An arginine on one of the target's strands stood out at this binding site, offering both a positive charge and a long stem for other side chains to rest against. The target was ribosomal RNA small subunit methyltransferase D from Actinomycetes, possibly a single domain of it, and the binder was an 89-residue helical minibinder. Every structure and every effect on binding described here was computed, not measured.

Target sequence: MGGVTRIISGRAGGITLDVPGSGTRPTSDRVRESLFGSLESADALDGARVLDLYAGSGALGLEAVSRGAASADLVERDAAAADVARRNARKVTAPGAAASASVSVHRAAVAAFLRTARGPYDLVFLDPPYDVTDAALDEVLAALAPLLSPDAVVVVERGRRSPRPDWEAAGLRAERDRSYGDTTMWWGGP

Starting binder: DEERRQNYLERRFKLRGGLRKLLKKMRKRNGPRPEPTEEEEKEISEAINEMMKELEEEEEEEFTEEEKEEIREDLMRFAENFFRHHHHH

In silico complex, binder last:
């Protein structure tokens, strides 16, 4: 159980997820509970085709799968983190858990993945590491926009000091935002 | 005030969830189409008004008339997009 996060709810609720090596801090269970409570209120989970950019352990995409998403593409550039996400995906989609969902882990840089992705996606998470600049994030949003279903939900996690993403430059709409301590969750879509 | 604006946006997002459930029910009942019929548009418009009223009662916080108009426009656009997308792909 040490150094771990877990699936909070759904068909894989309670399953422990491995986290990538030292230096990674687990996302707060309280933040994930709030995020997924909002997603359930918006009916954004059931049957969704999920994309988890900068996936890390896959916790966000895999929580969505546990709560009824039909599929998840988990994109992670780091080989060790991608291996962790693959192990976690196997746990979450095992018999007796979310076995009917399709989860794929892609070891790739986000920009490279988006150039060849086909979509459409209904729910997208972006939790970029600190070294992703605001300009780089805005470019990712622009590349993402044509892959979104018209009713898609896009959630971006940034540090408190980071500016609002430039949704409008990507042809998207800002929906809302909510702060949790030192982070802000920005919500948007087409 | 900023707190009111953020609360309004959260409430509008909840209403989108309720509308999505209605649209899925309508699709199941009536089949997929690229645009809603006049009867479906009326049903959606009435449901939006009813959902706003229910949320005001549950949370004991009324929307302003400007907010209600924004909600109607936003949710009708969402509904139109829902119909087009579920027909094309």
């Amino acid at each position: 159980m040490g150094g771990v996060t877990r699936i909070i709810s759904g068909r894989a609720g309670g399953i422990t997820l491995d986290v990538p090596g030292s230096g990674t801090r687990p996302t707060s269970d309280r933040v994930r509970e709030s995020l997924f409570g909002s997603l359930e209120s918006a009916d954004a989970l059931d049957g969704a085709r999920v994309l988890d950019l900068y996936a890390g352990s896959g916790a966000l995409g895999l929580e969505a799968v546990s709560r009824g998403a039909a599929s998840a593409d988990l994109v992670e550039r780091d080989a060790a983190a991608a291996d962790v996400a693959r192990r976690n995906a196997r746990k979450v989609t095992a018999p007796g858990a979310a076995a009917s969902a399709s989860v794929s882990v892609h070891r790739a840089a986000v920009a490279a993945f988006l150039r060849t992705a086909r979509g459409p996606y209904d729910l997208v998470f972006l939790d970029p590491p600190y070294d992703v600049t605001d300009a780089a994030l805005d470019e990712v949003l622009a590349a993402l926009a044509p892959l979104l279903s018209p009713d898609a939900v896009v959630v971006v996690e940034r540090g408190r000091r980071s500016p609002r993403p430039d949704w409008e430059a990507a042809g998207l709409r800002a929906e809302r935002d909510r702060s949790y301590g030192d982070t802000t969750m920005w919500w948007g879509g087409p | 005030d900023e707190e009111r604006r953020q609360n309004y946006l959260e409430r509008r997002f909840k209403l989108r969830g309720g509308l999505r459930k209605l649209l899925k029910k309508m699709r199941k009942r009536n089949g997929p189409r690229p645009e809603p019929t006049e009867e479906e548009e009326k049903e959606i418009s009435e449901a939006i008004n009813e959902m706003m009223k229910e949320l005001e009662e549950e949370e004991e916080e009324e929307f302003t008339e400007e907010e209600k108009e924004e909600i109607r426009e936003d949710l009708m656009r969402f509904a139109e997009n829902f119909f087009r997308h579920h027909h094309h792909h």

That arginine was the target's R176, and it met L9, E10 and F13 of the binder's first helix. Farther along that helix, R20, K21 and K24 faced the target's acidic loop residue D43, while the third helix lay beside the target loop running from S149 to D151. Each step below made one mutation in the parent, meaning the best design up to that point.

## Step 1: E50Q

E50Q, in the binder's second helix, was predicted to be harmless. Neither the glutamate nor its neutral amide counterpart kept a steady contact with the target, so the lost charge probably mattered little. Elsewhere, the binder's E10 stopped resting against the target's R176. The parent was kept.

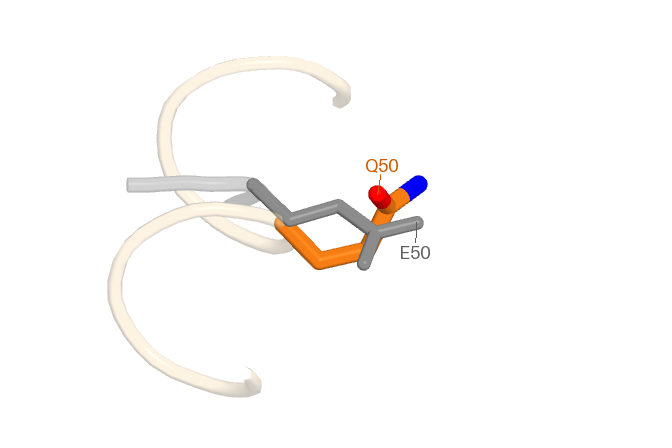
E50Q, with no target residue near enough to draw; close-ups show the old side chain in gray, the new one in orange and target residues in blue. These views use one predicted model apiece and draw its polar contacts as dashes; the text goes by what most predictions agree on, which may be fewer bonds.

## Step 2: L9R

With L9R, in the first helix, predicted affinity fell. The leucine had lain against the target's R176, whereas the mutant could not be placed reliably on the target. A plausible reading is that a nonpolar contact was traded for a positive charge beside another positive charge. L9 stayed.

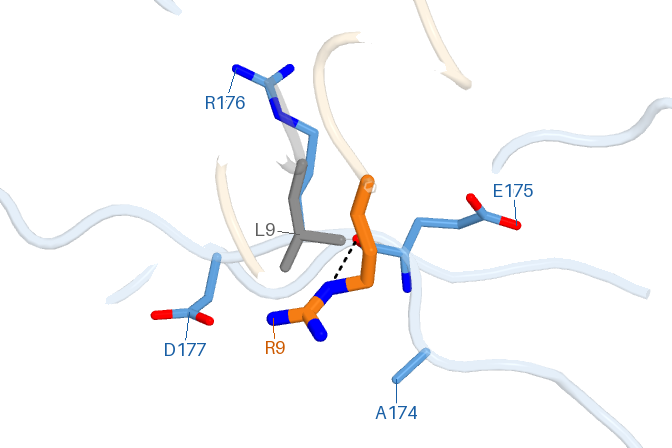
L9R beside the target's A174, E175, R176 and D177.

## Step 3: G17N

G17N, also in the first helix, was predicted to destabilize the complex severely. The glycine had only grazed the target's S41, A42 and D43, and with asparagine no dependable binding arrangement emerged. Having no side chain, glycine probably let the helix approach this surface closely, so its faint contacts understated its importance. It was retained.

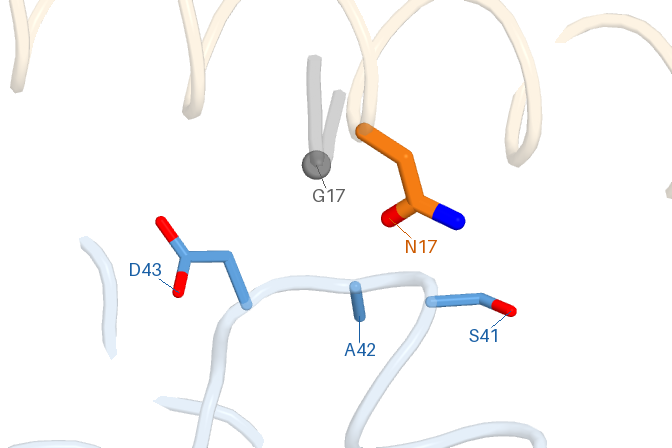
G17N next to the target's S41, A42 and D43.

## Step 4: L9I

The L9I mutant was predicted to bind worse. In place of leucine's contact with the target's R176, there was only an uncertain placement of the binder. Isoleucine is just as nonpolar, but it branches nearer the backbone and suits a helix less well. Charge alone therefore could not explain both results at position 9, and leucine's shape seemed to matter. The parent stood.

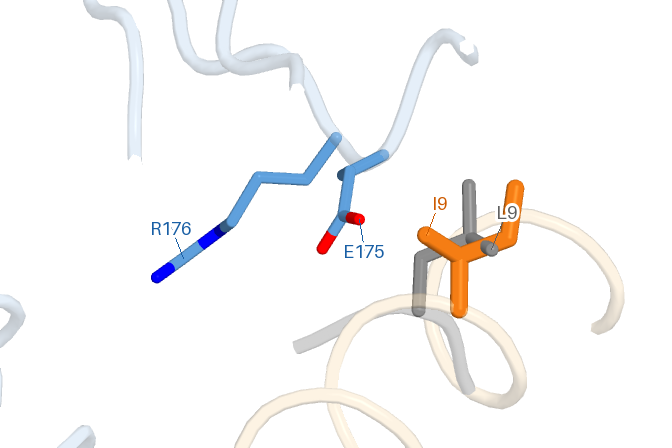
L9I with the target's E175 and R176.

## Step 5: H85Y

H85Y, in the third helix, left predicted affinity about the same. Histidine had rested on the target's S149 and P150; tyrosine kept those contacts, reached P120 and hydrogen-bonded to R49. The binder's R16 also gained a hydrogen bond to the backbone of the target's D151, and the binder's D74 formed a salt bridge with the target's R173 as the binder's R77 moved off it. The added contacts brought no clear benefit, and the mutation was not adopted.

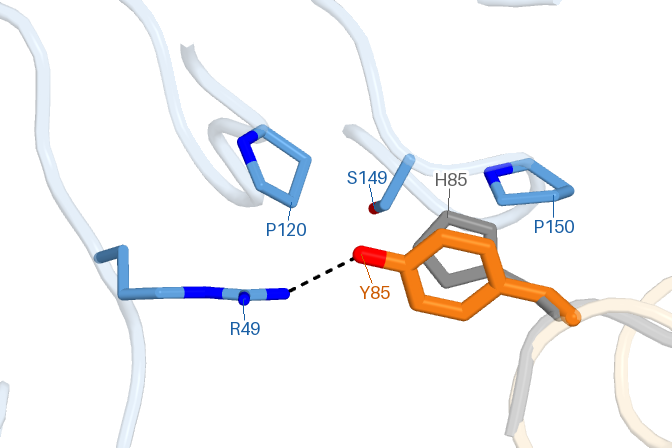
H85Y among the target's R49, P120, S149 and P150.

## Step 6: G17R

G17R was predicted to be very harmful. Glycine's light touch on the target's S41, A42 and D43 again gave way to a complex that could not be modelled reliably. Arginine might seem a natural partner for the nearby aspartate, but both replacements suggested that there was too little room for their side chains. G17 remained.

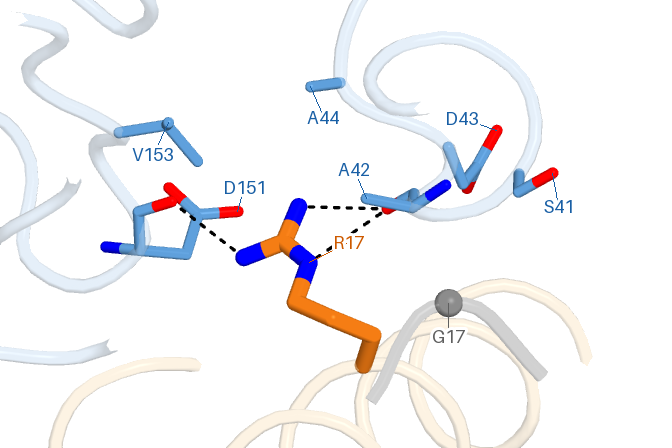
G17R with the target's S41, A42, D43, A44, D151 and V153.

## Step 7: E10D

With E10D, in the first helix, predicted affinity rose sharply. Glutamate had formed salt bridges with the target's R176 and R178 and had also leaned on R176. Aspartate, shorter by one methylene group, kept the bridges without the leaning contact, and the binder's R5 gained a salt bridge to the target's D177. The shorter side chain may have held its charge between the arginines with less flexibility to give up, letting the helix sit more favorably. This design became the parent.

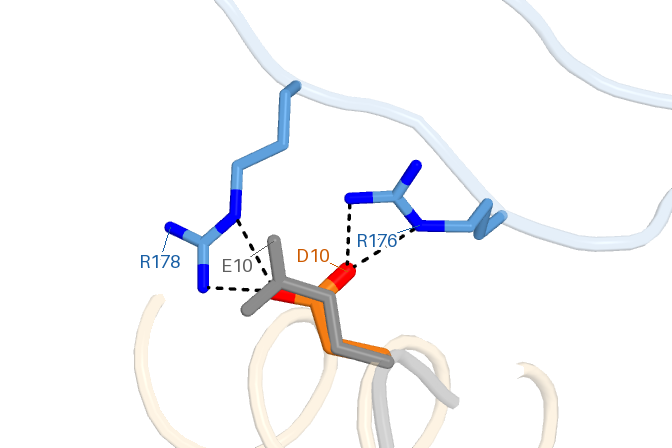
E10D facing the target's R176 and R178.

## Step 8: H85F

H85F was predicted to destabilize the complex. In the new parent, histidine touched the target's P150; phenylalanine spread onto P120 and S149 as well, while the bridge from the binder's R5 to the target's D177 disappeared. Unlike histidine and tyrosine, phenylalanine has no polar group, which may have been a drawback on this partly polar surface. The comparison was imperfect, since tyrosine had been tried in a different parent. H85 was kept.

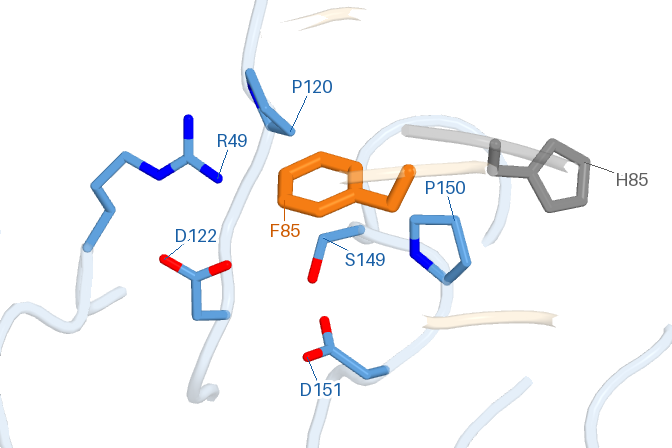
H85F near the target's R49, P120, D122, S149, P150 and D151.

## Step 9: F78L

Predicted affinity dropped with F78L, in the third helix. Both side chains lay against the target's D151. Meanwhile, the binder's R20 exchanged its hydrogen bond to the backbone of the target's D43 for bonds to the backbones of A42 and D151. The larger, flat ring may have supported this region better, though the contacts did not settle the cause. The parent was unchanged.

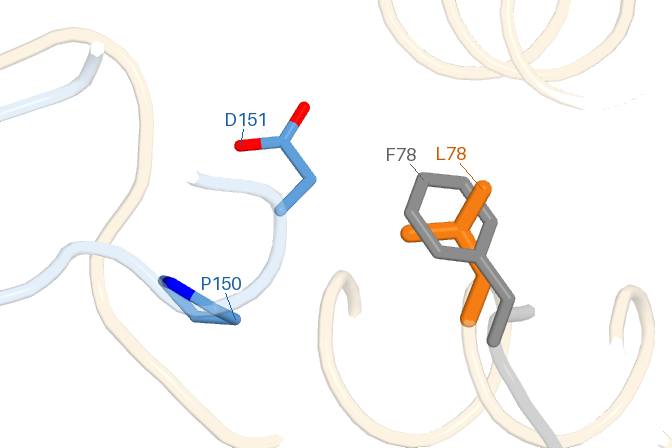
F78L beside the target's P150 and D151.

## Step 10: D10Y

The D10Y mutant was predicted to bind far worse. Tyrosine rested against the target's S38 and R176, but aspartate's salt bridges to R176 and R178 were gone. A bulky, neutral ring was apparently a poor substitute for a negative charge between these arginines. D10 stayed.

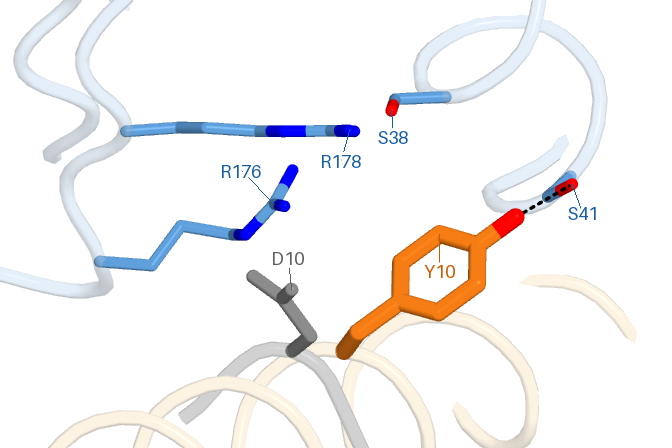
D10Y with the target's S38, S41, R176 and R178.

## Step 11: F13Y

F13Y, in the first helix, made no appreciable difference to predicted binding. Phenylalanine had nestled among the target's A42, V153, E175, R176 and W187, and tyrosine kept all of these contacts except V153. The shared aromatic ring probably did most of the work, with the hydroxyl tolerated but finding no hydrogen bond to the target. The parent kept F13.

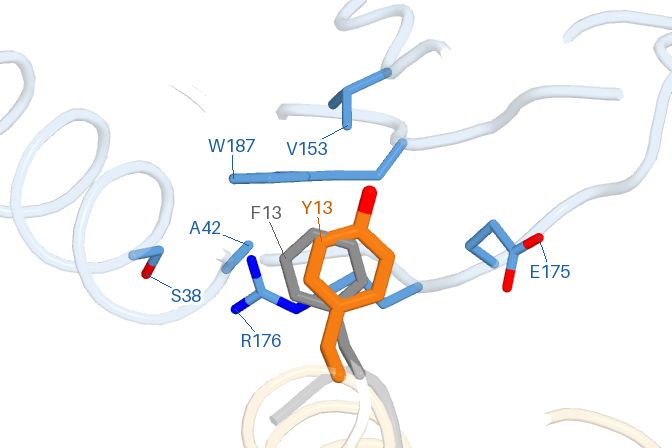
F13Y amid the target's S38, A42, V153, E175, R176 and W187.

## Step 12: E2L

E2L, at the start of the first helix, was predicted to be neutral. The glutamate had sat near the like charge of the target's D177, while leucine made no lasting contact. The salt bridge between the binder's R5 and that same aspartate was lost too, so relief from repulsion may have been offset by lost attraction. The mutation was set aside.

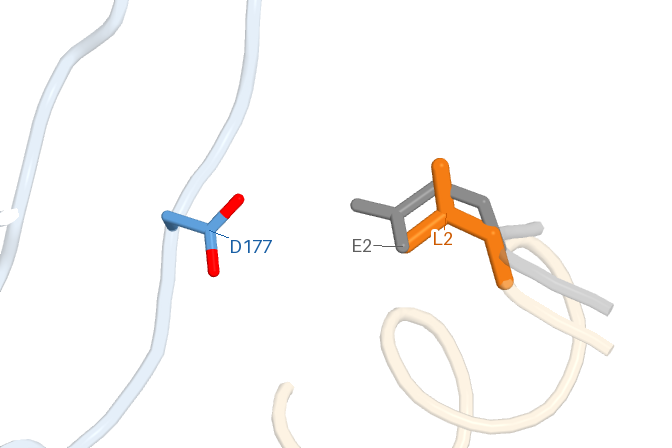
E2L near the target's D177.

## Step 13: K24Y

K24Y, in the first helix, was predicted to destabilize the complex greatly. Lysine had formed a salt bridge with the target's D43, and the tyrosine mutant had no trustworthy position on the target. Losing the charge pair was a likely cause, although the ring's bulk could have contributed. K24 was retained.

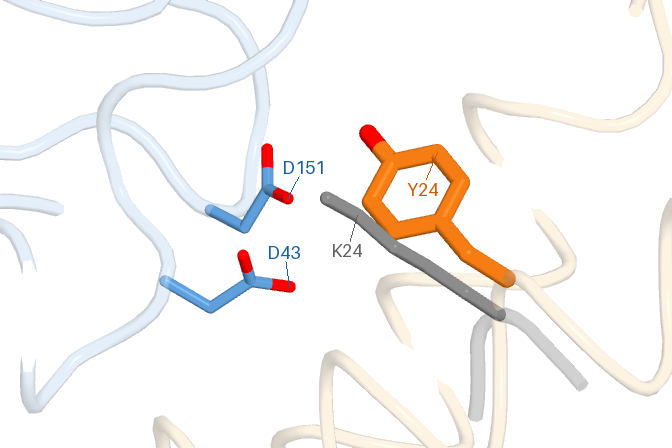
K24Y with the target's D43 and D151.

## Step 14: D10F

With D10F, predicted affinity fell steeply. Aspartate had bridged the target's R176 and R178, whereas phenylalanine left the binder's placement in doubt. Together, the variants at position 10 suggested that it needed an acid, preferably a short one. The parent stood.

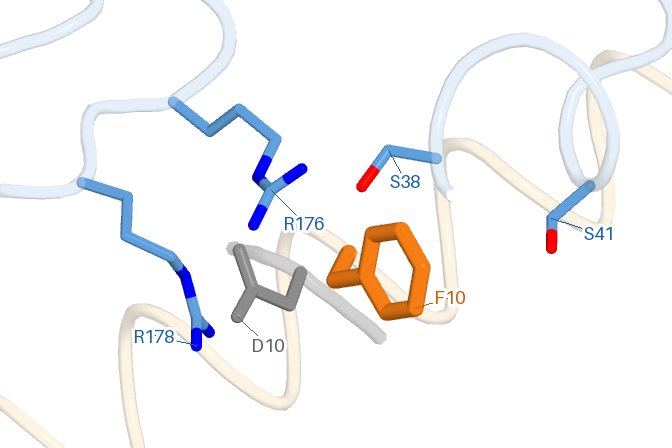
D10F beside the target's S38, S41, R176 and R178.

## Step 15: N7L

N7L, in the first helix, was predicted to be highly harmful. Asparagine had only brushed the target's R178, and leucine had no steady partner. The binder's R20 switched backbone partners as in step 9, and the binder's E2 moved away from the target's D177. These small shifts did not explain so large a loss, though a polar amide may suit the surroundings of R178 better than a hydrocarbon. N7 remained.

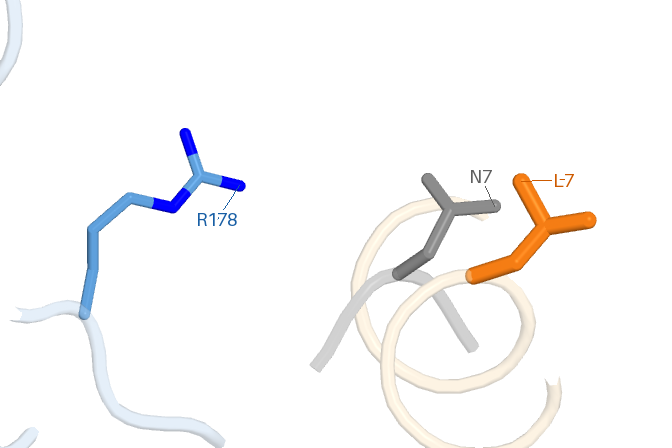
N7L next to the target's R178.

## Step 16: H89F

H89F, at the binder's tail, was predicted to bind about as well as the parent. Histidine had touched the target's P120; phenylalanine made no persistent contact, while the binder's H86 came to rest on the target's P150. The tail seemed able to rearrange at little cost, and the mutation was not carried forward.

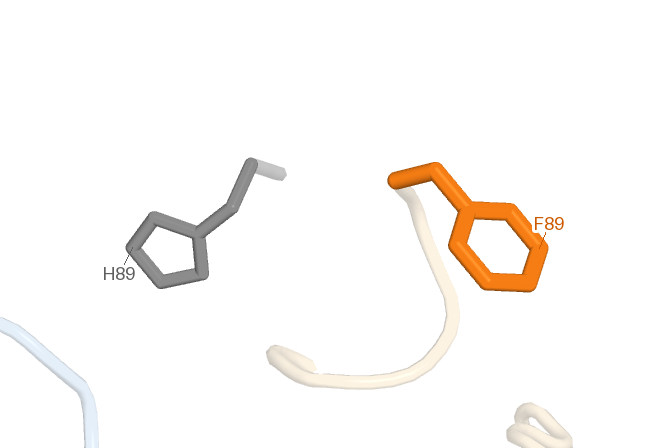
H89F, with the old binder laid onto the new pose and no target residue close enough to draw.

## Step 17: M51L

M51L, in the second helix, was predicted to stabilize the complex. Neither methionine nor leucine made steady contact with the target, but the binder's R20 and N81 gained hydrogen bonds to the backbones of the target's A42 and P150, respectively. The effect was presumably indirect: the less flexible leucine may have steadied the binder's fold and the helices facing the target. This design became the parent.

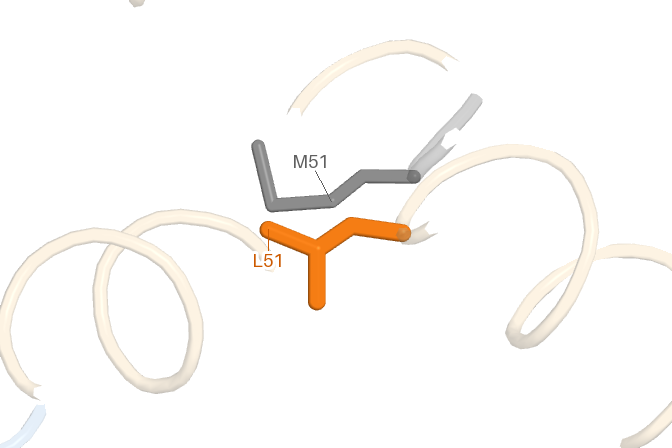
M51L, with no target residue within drawing distance.

## Step 18: K21Y

The K21Y mutation, in the first helix, was predicted to be harmful. Lysine had lain against the target's D43, which tyrosine scarcely reached. Although no salt bridge had been seen here, a flexible, positive side chain probably suited the acidic loop better than a rigid, neutral ring. K21 was kept.

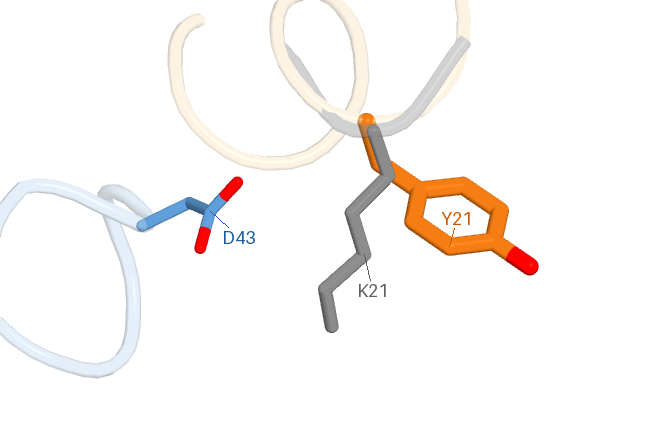
K21Y beside the target's D43.

## The final design and what the target favored

The best design came from step 17 and carried E10D and M51L. It was predicted to bind far better than the starting design, with a confidently modelled interface.

Final binder: DEERRQNYLDRRFKLRGGLRKLLKKMRKRNGPRPEPTEEEEKEISEAINELMKELEEEEEEEFTEEEKEEIREDLMRFAENFFRHHHHH

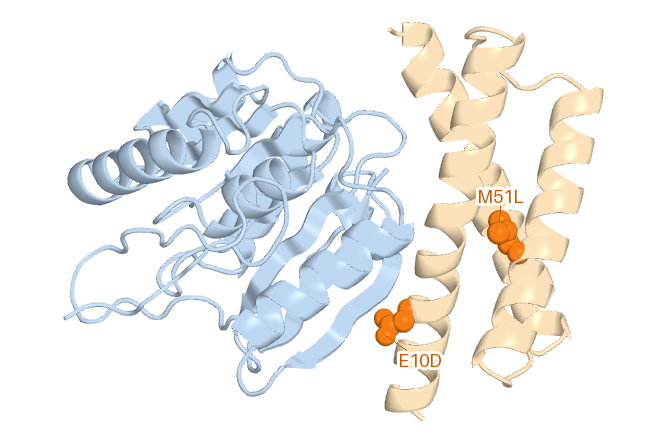
The whole final complex, with the target in pale blue, the binder in pale orange and the side chains that differ from the start as orange spheres.

The predictions favored a first helix that matched the target's charges along its length. At one end, they favored a short acid at binder position 10 for the target's R176 and R178, alongside the polar N7, which hydrogen-bonded to R178 in the final model. At the other, they favored lysines at binder positions 21 and 24 for the target's D43. The binder's R16 and R20 paired with the target's E175 and D151, though neither arginine was mutated.

Between those ends, fit seemed to matter most. The models preferred leucine at binder position 9 against the target's R176 and glycine at 17, and accepted either phenylalanine or tyrosine at 13 against the target's A42, R176 and W187. In the third helix, they favored phenylalanine at 78 and a ring with a polar group at 85, beside the target's S149 to D151 loop. Away from the interface, leucine was preferred to methionine at binder position 51.

The predictions argued against aromatic rings in place of the binder's charges at 10, 21 and 24, against added bulk at 17, and against leucine at 7. They also cautioned against judging a design by extra contacts alone, since a larger footprint on the target did not reliably raise predicted affinity.